Mutating a nanobody against a DUF6998 protein

The target is a DUF6998 domain-containing protein from Alphaproteobacteria. The site is mostly helical, with a short stretch of strand alongside, and it mixes hydrophobic side chains with many acidic ones.

Target sequence: MGPDDAFWEDGEWVSWDEIHQQIQYKEWRAKWPNADLSLVPVFEDLISVAEDYFLATGRHLQVYGDIGELYAAITYGIRLHKNFAQGSDGRLGNDHIEVKTIAPMNTKDQTSVKLSGHFNKLLVVNISEEFEISSRMIDRASLPKTSGNILKIRWDDLA

Starting nanobody: AVQLQASGGGFVQPGGSLRLSCAASGFTFSTNAMGWFRQAPGKEREFVSAIISFLSFTYYADSVKGRFTISRDNSKNTVYLQMNSLRAEDTATYYCAARRNLYSTRGSESYWGQGTQVTVSS

Predicted starting complex, target first:
Amino acid sequence: MGPDDAFWEDGEWVSWDEIHQQIQYKEWRAKWPNADLSLVPVFEDLISVAEDYFLATGRHLQVYGDIGELYAAITYGIRLHKNFAQGSDGRLGNDHIEVKTIAPMNTKDQTSVKLSGHFNKLLVVNISEEFEISSRMIDRASLPKTSGNILKIRWDDLA
Amino acid sequence: AVQLQASGGGFVQPGGSLRLSCAASGFTFSTNAMGWFRQAPGKEREFVSAIISFLSFTYYADSVKGRFTISRDNSKNTVYLQMNSLRAEDTATYYCAARRNLYSTRGSESYWGQGTQVTVSS
């Protein structure tokens, strides 16, 4: 056996691919039952290229917004709209979801959302300097009121 | 080039604890699976634990569930295995391994580190 593909577990041979499938069929669906797992390969390729580009050049590709929207689909199962004229980035059941991404280079860990949009929930996706991804979903009703059209959102202020 | 360096092995009495470390160089964790495997003399190499880095999903062999905890520190490009309640049958050489681009359509690559010895004995 080569060192990379098969190993012994509890009386049977298993592979990295079997661990991957177990995680996809058990853990991922248990945590996010509505996830669109068909988009996982595209998400993986995009974030890998963004990370490799940064490591090679010291610069960030301008793709973190797209990564955040793909993350929304492969976790919550948000159905992304095909065009930007929808007033929100996607839907989850009857909810209209705006997705905002805090990129790795954002040292203040904050983003802005336009209050003129027709969303009732906000998903904030945070991509750390180490390319670790986390997210928080917020009801629009719980956002602070403002007289302006733009609300600044800090990651640390979210529960 | 990708390199994995395992450390933290040693001698310990039954019921004791050890923490293994696996430092990676030549890439980052963001899309990689990292795992621990072990091999005792005369036995096949067996799976111990794995972590999928950007979603932090963990998986454990039944023989170690509840006693071992895998974790990561992406700022140090390092995966840890906290081994508690150690038993004589945990005696083995422990290897860390990585599988790059586990979910990617561009294919995947596996990497293995050198082993670190864990001996559980009175």
């Amino acid at each position: 056996m080569g060192p990379d593909d098969a190993f012994w577990e509890d009386g049977e041979w298993v592979s990295w691919d079997e661990i991957h499938q177990q995680i996809q069929y058990k853990e991922w669906r248990a945590k996010w039952p509505n996830a669109d797992l068909s988009l996982v390969p595209v998400f993986e390729d995009l974030i890998s290229v963004a990370e490799d580009y940064f490591l090679a050049t010291g610069r960030h590709l301008q793709v973190y917004g797209d990564i955040g929207e793909l993350y929304a689909a492969i976790t919550y199962g948000i159905r992304l709209h095909k065009n930007f004229a929808q007033g929100s980035d996607g839907r989850l059941g009857n909810d209209h979801i705006e997705v905002k991404t805090i990129a790795p280079m954002n040292t203040k860990d904050q983003t802005s959302v336009k209050l003129s949009g027709h969303f009732n929930k906000l998903l904030v996706v945070n991509i750390s300097e180490e390319f670790e991804i986390s997210s928080r979903m917020i009801d629009r009703a719980s956002l602070p009121k403002t007289s302006g059209n733009i609300l600044k959102i800090r990651w640390d202020d979210l529960a | 080039a990708v390199q994995l360096q395992a450390s933290g092995g040693g001698f310990v009495q039954p019921g004791g604890s050890l923490r293994l470390s696996c430092a990676a160089s030549g890439f980052t964790f963001s899309t990689n699976a990292m795992g621990w495997f072990r091999q005792a003399p005369g036995k096949e190499r067996e799976f111990v634990s794995a972590i999928i880095s950007f979603l932090s999903f963990t998986y454990y062999a039944d023989s170690v569930k509840g006693r071992f905890t895998i974790s990561r520190d992406n700022s140090k490009n390092t995966v840890y295995l906290q081994m508690n309640s150690l038993r004589a049958e945990d005696t083995a050489t422990y290897y860390c391994a990585a599988r790059r681009n586990l979910y990617s359509t561009r294919g995947s690559e596996s990497y293995w580190g050198q082993g670190t010895q864990v001996t559980v004995s009175s």

Every structure here is a model, and every effect on binding is calculated from those models rather than measured. Each step mutates the reference, the best design so far. Residues are numbered sequentially along each chain, without an antibody numbering scheme.

1. Q: What does Leu55Val + Tyr59Glu do in CDR2? A: Predicted binding is about the same, so the starting design remains the reference. Valine keeps leucine's contact with target Trp28. Glu59 trades tyrosine's contacts with target Ile19 and Gln22 for Ile23, and sits near the like-charged target Glu27.

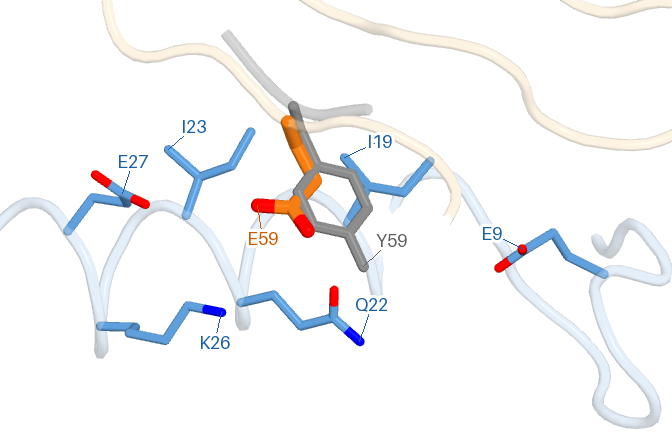
Tyr59Glu near target Gln22, Ile23 and Glu27, with the old side chain gray, the new one orange and target residues blue. Each close-up shows one of several predicted models, with close polar atoms joined by dashes; the text counts only contacts that most of the models share.

2. Q: How does Phe57Met + Tyr59His fare in the same loop? A: The calculation has no clear preference, and neither is kept. Met57 still lies against target Trp28, while His59 takes over Phe57's contact with target Ile23, perhaps offsetting the lost hydrogen bond to target Gln22.

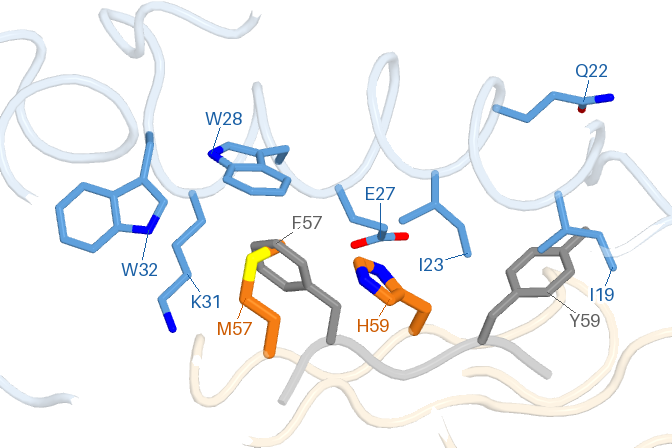
Phe57Met + Tyr59His beside target Ile23, Glu27 and Trp28.

3. Q: What about Ser30Asp + Leu102Val, in CDR1 and CDR3? A: Predicted binding is far weaker, and the pair is dropped. In the reference, Ser30 hydrogen-bonds to target Glu51 and Leu102 rests against target His20. Aspartate might repel Glu51, but the variant cannot be placed reliably, and either mutation could be responsible.

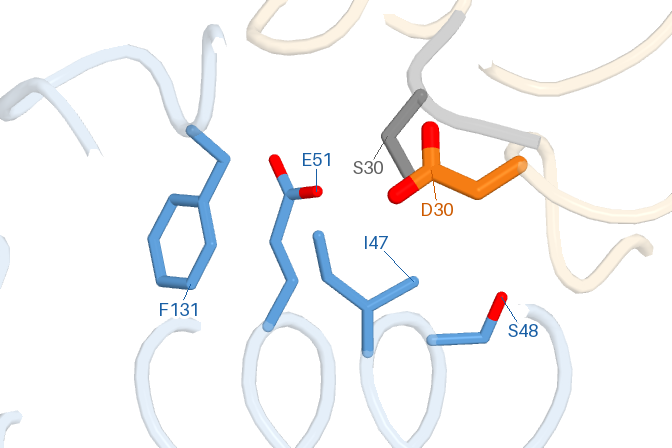
Ser30Asp with target Ser48, Glu51 and Phe131.

4. Q: What follows from Phe54Tyr + Tyr59Arg in CDR2? A: The modelled interaction hardly changes, and the reference stands. Tyr54 retains the contact with target Phe43 and adds a hydrogen bond to target Glu44, while Arg59 forms a salt bridge with target Glu9. Packing lost elsewhere may cancel these gains.

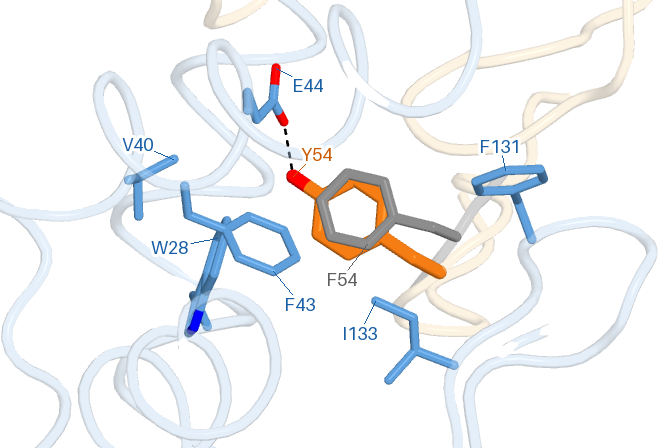
Phe54Tyr among target Phe43, Glu44 and Ile133.

5. Q: How does Gly35Asp + Phe57Glu, in CDR1 and CDR2, compare? A: It is disfavored by the calculation and set aside. Gly35 originally grazes target Trp16, and Phe57 covers target Ile23, Trp28 and Lys31. Charges may be costly against such largely nonpolar surfaces, though there is no dependable model of the complex to check.

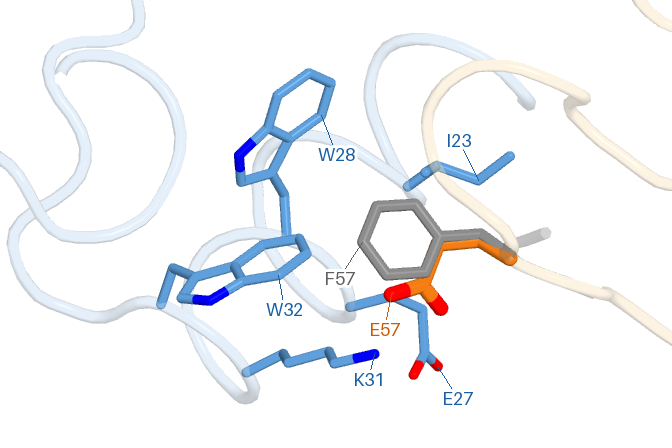
Phe57Glu, overlaid on the reference pose, near target Ile23, Glu27 and Trp28.

6. Q: What happens with Ala50Pro + Phe54Asp + Arg99Thr, across CDR2 and CDR3? A: The trio is expected to hurt badly and is discarded. It replaces Ala50 against target Trp16, Phe54 against target Phe43, and Arg99, which pairs with target Asp5 and Asp17. The variant's placement is too uncertain to show which loss matters.

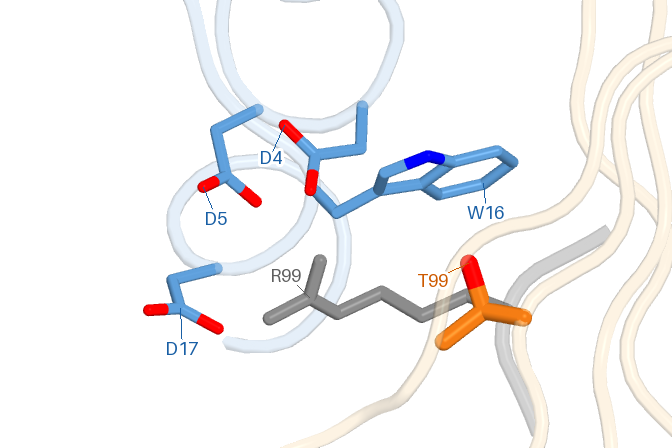
Arg99Thr, overlaid on the reference pose, with target Asp5, Trp16 and Asp17.

7. Q: What does Ser53Phe + Phe54Leu do in CDR2? A: The modelled interaction gets stronger, and this becomes the reference. Leu54 touches target Trp28 as well as Phe43, and binder Leu55 now reaches target Tyr71, suggesting a better hydrophobic fit. Position 53 has no consistent target contact before or after, so any contribution from it may be indirect.

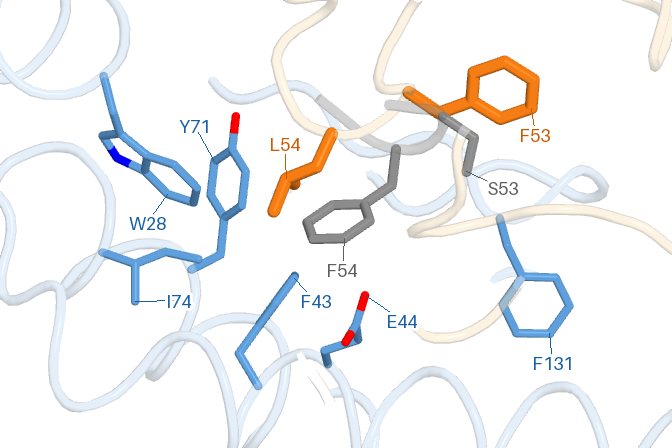
Ser53Phe + Phe54Leu with target Trp28, Phe43 and Tyr71.

8. Q: And Thr28His + Arg99Phe, in CDR1 and CDR3? A: The variant is roughly level by the score and is not adopted. His28 loses threonine's backbone hydrogen bond to target Glu51. Phe99 gives up the salt bridge to target Asp5 but stays against target Trp16, so that charge pair appears dispensable.

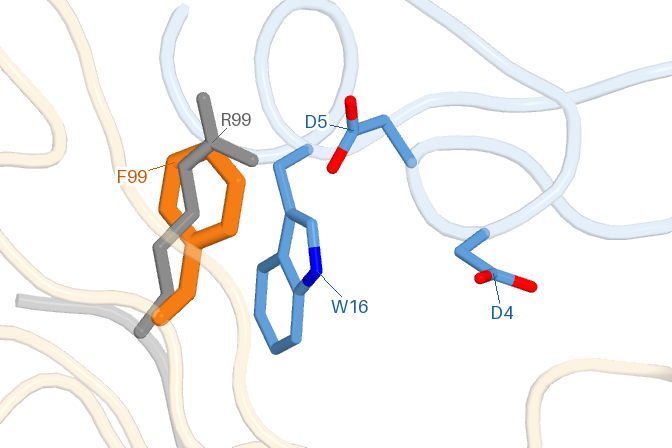
Arg99Phe beside target Asp4, Asp5 and Trp16.

9. Q: Where does Phe57Trp + Tyr59Val in CDR2 lead? A: Predicted binding holds steady, as does the choice of reference. The nanobody shifts, yet Trp57 covers target Ile23, Glu27 and Trp28 just as phenylalanine does. The shorter Val59 only brushes target Ile19 and Gln22, again suggesting that tyrosine is replaceable here.

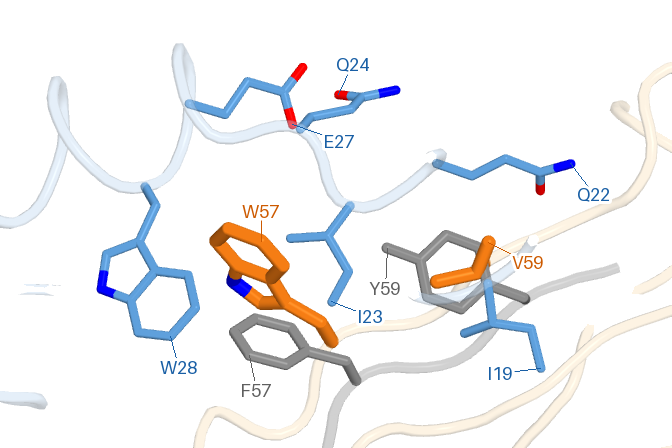
Phe57Trp + Tyr59Val near target Ile19, Gln22, Ile23 and Trp28.

10. Q: What comes of Phe27Met + Ala50Ile + Arg100His, one in each CDR? A: The modelled interaction gets weaker, so none is retained. Position 27 makes no lasting target contact either way, and Ile50 packs more fully against target Trp16 and Ile19. His100, shorter and mostly uncharged, loses arginine's salt bridge to target Asp52, a plausible cause of the decline.

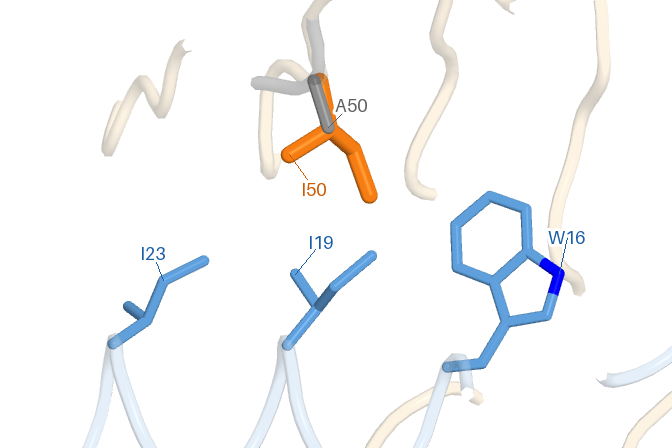
Ala50Ile with target Trp16, Ile19 and Ile23.

11. Q: How does Phe29Leu + Ser104Leu fare, in CDR1 and CDR3? A: It is inferior by the score and goes no further. Leu29 gains packing against target Glu51 and Phe131, but Leu104 loses serine's hydrogen bonds to target Glu44 and Asp45. A greasy side chain probably suits that acidic patch poorly, although binder Ser30 and Thr31 also lose hydrogen bonds.

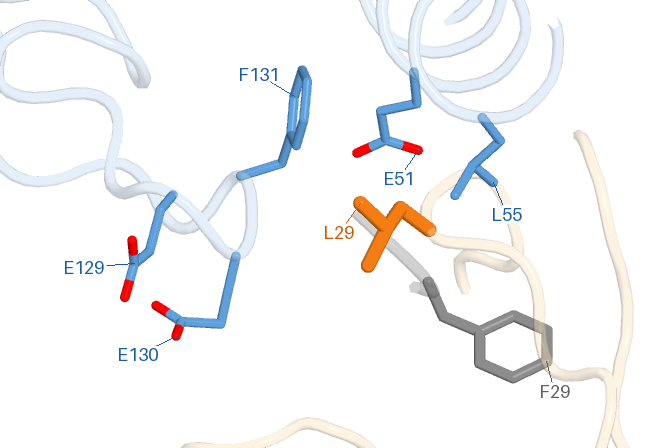
Phe29Leu near target Glu51, Leu55 and Phe131.

12. Q: What is the effect of Arg99Phe + Tyr103Trp in CDR3? A: Predicted binding is weaker, leaving the reference in place. Phe99 again loses the salt bridge to target Asp5, and Trp103 exchanges target His20 for Gln24 while keeping its other partners. Phe99 is tolerated in step 8, which casts suspicion on tryptophan in this setting, but the contacts offer no clear explanation.

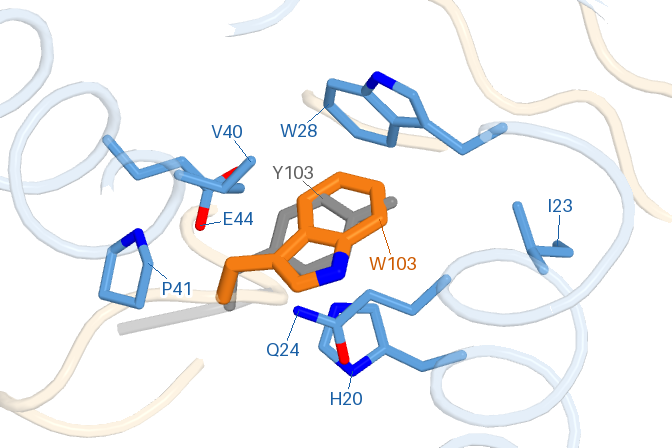
Tyr103Trp among target His20, Gln24, Trp28 and Glu44.

13. Q: What about Leu54Thr + Tyr103Trp + Ser110Arg, in CDR2 and CDR3? A: The calculation favors it, and all three enter the reference. In a shifted pose, Thr54 swaps leucine's packing for a backbone hydrogen bond with target Ile133. Trp103 hydrogen-bonds to target Gln24. Where serine makes little contact, the longer Arg110 lies against target Trp13 and pairs with target Asp17. Given step 12, tryptophan's value may depend on its companions.

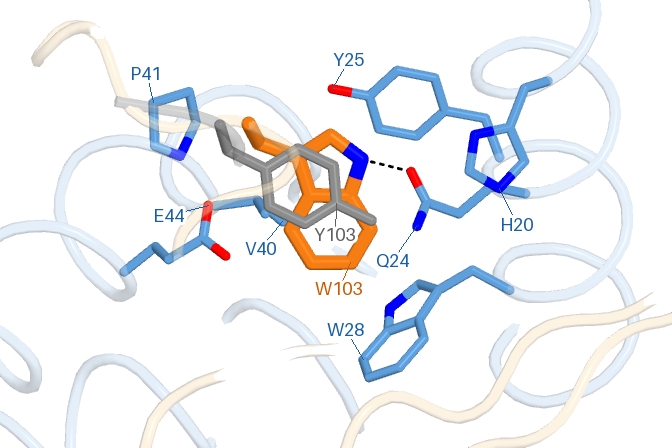
Tyr103Trp with target Gln24, Tyr25, Pro41 and Glu44.

14. Q: How does Tyr59Ser + Arg100Lys + Arg110Lys compare, in the same loops? A: It is expected to hurt and is left behind. The pose moves, and Ser59 hydrogen-bonds to target Glu27 but loses tyrosine's broad packing. Lys100 keeps the salt bridge to target Asp52 but not Glu51, and Lys110 loses target Asp17. Arginine's wider charged group may engage these acids better than lysine can.

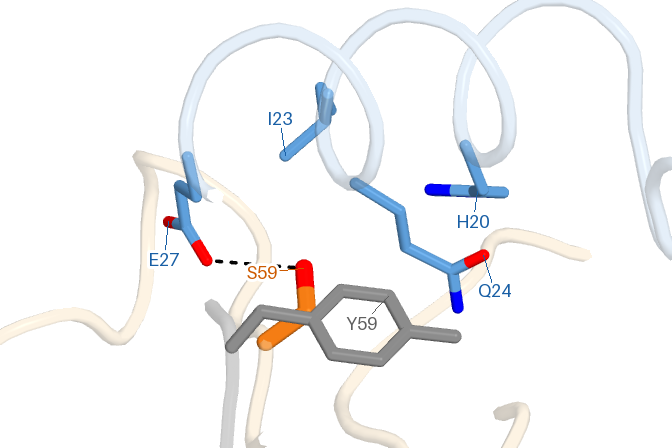
Tyr59Ser beside target His20, Ile23, Gln24 and Glu27.

15. Q: What does Tyr59Pro + Trp103Tyr do, in CDR2 and CDR3? A: Predicted binding is stronger, making this the reference. Pro59 touches only target Gln22, while the restored Tyr103 picks up target His20 and Ile23, previously covered by Tyr59. The nanobody shifts so that its Phe53 backbone bonds to target Ile133 and its Thr54 meets target Phe43 and Ile47. The gain may come from this overall reseating.

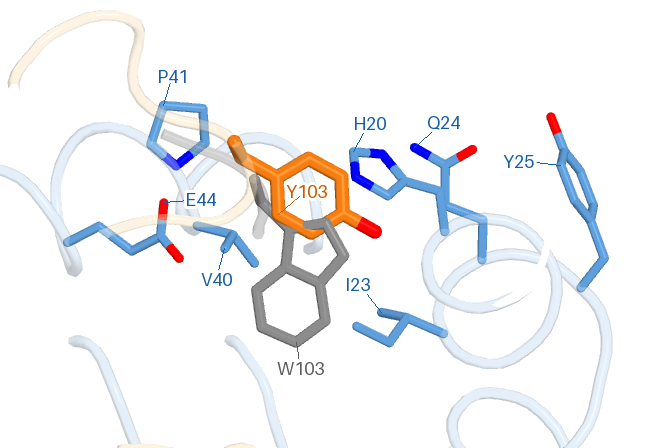
Trp103Tyr among target His20, Ile23, Gln24 and Val40.

The best design overall is the one from step 15, which differs from the start by Ser53Phe + Phe54Thr + Tyr59Pro + Ser110Arg. Its predicted binding is far stronger than the starting nanobody's, and its interface is modelled with confidence.

Final sequence: AVQLQASGGGFVQPGGSLRLSCAASGFTFSTNAMGWFRQAPGKEREFVSAIIFTLSFTPYADSVKGRFTISRDNSKNTVYLQMNSLRAEDTATYYCAARRNLYSTRGSERYWGQGTQVTVSS

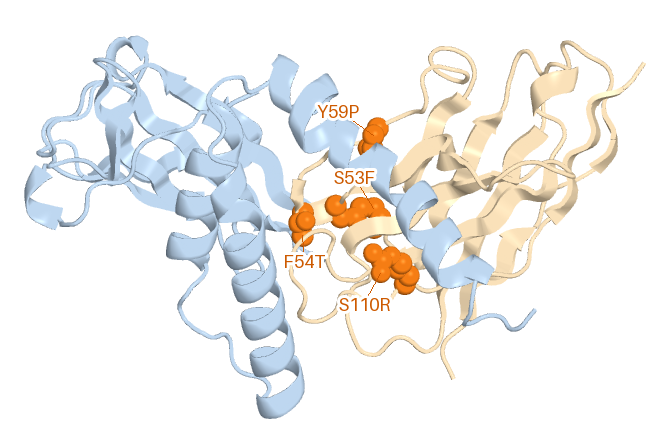
The final complex, with the target pale blue, the binder pale orange and side chains that differ from the start as orange spheres.

What does this target want from a binder? Because the mutations come in groups, lessons about single positions are inferences. The predictions favor arginines and hydrogen-bond donors facing the target's acids: binder Arg100 at Glu51 and Asp52, Arg110 at Glu12 or Asp17 depending on the pose, Ser30 at Glu51, and Ser104 at Glu44 and Asp45.

Across the hydrophobic surface, they favor uncharged CDR2 side chains, with modest ones at 54 and 55 against target Phe43 and a large one at 57 against target Ile23 and Trp28. The loop's backbone pairs with the target strand at Ile133. An aromatic residue at binder position 103 covers target Gln24, Val40 and Pro41, while binder Phe37, Phe47 and Leu102 surround target Trp16 and Ile19. Binder position 59 accepts varied side chains, including proline.

The calculation disfavors combinations that put acids at binder positions 30, 35, 54 or 57, replace Arg100, or exchange Ser104 for leucine. Even lysine is a doubtful stand-in for the arginines at 100 and 110.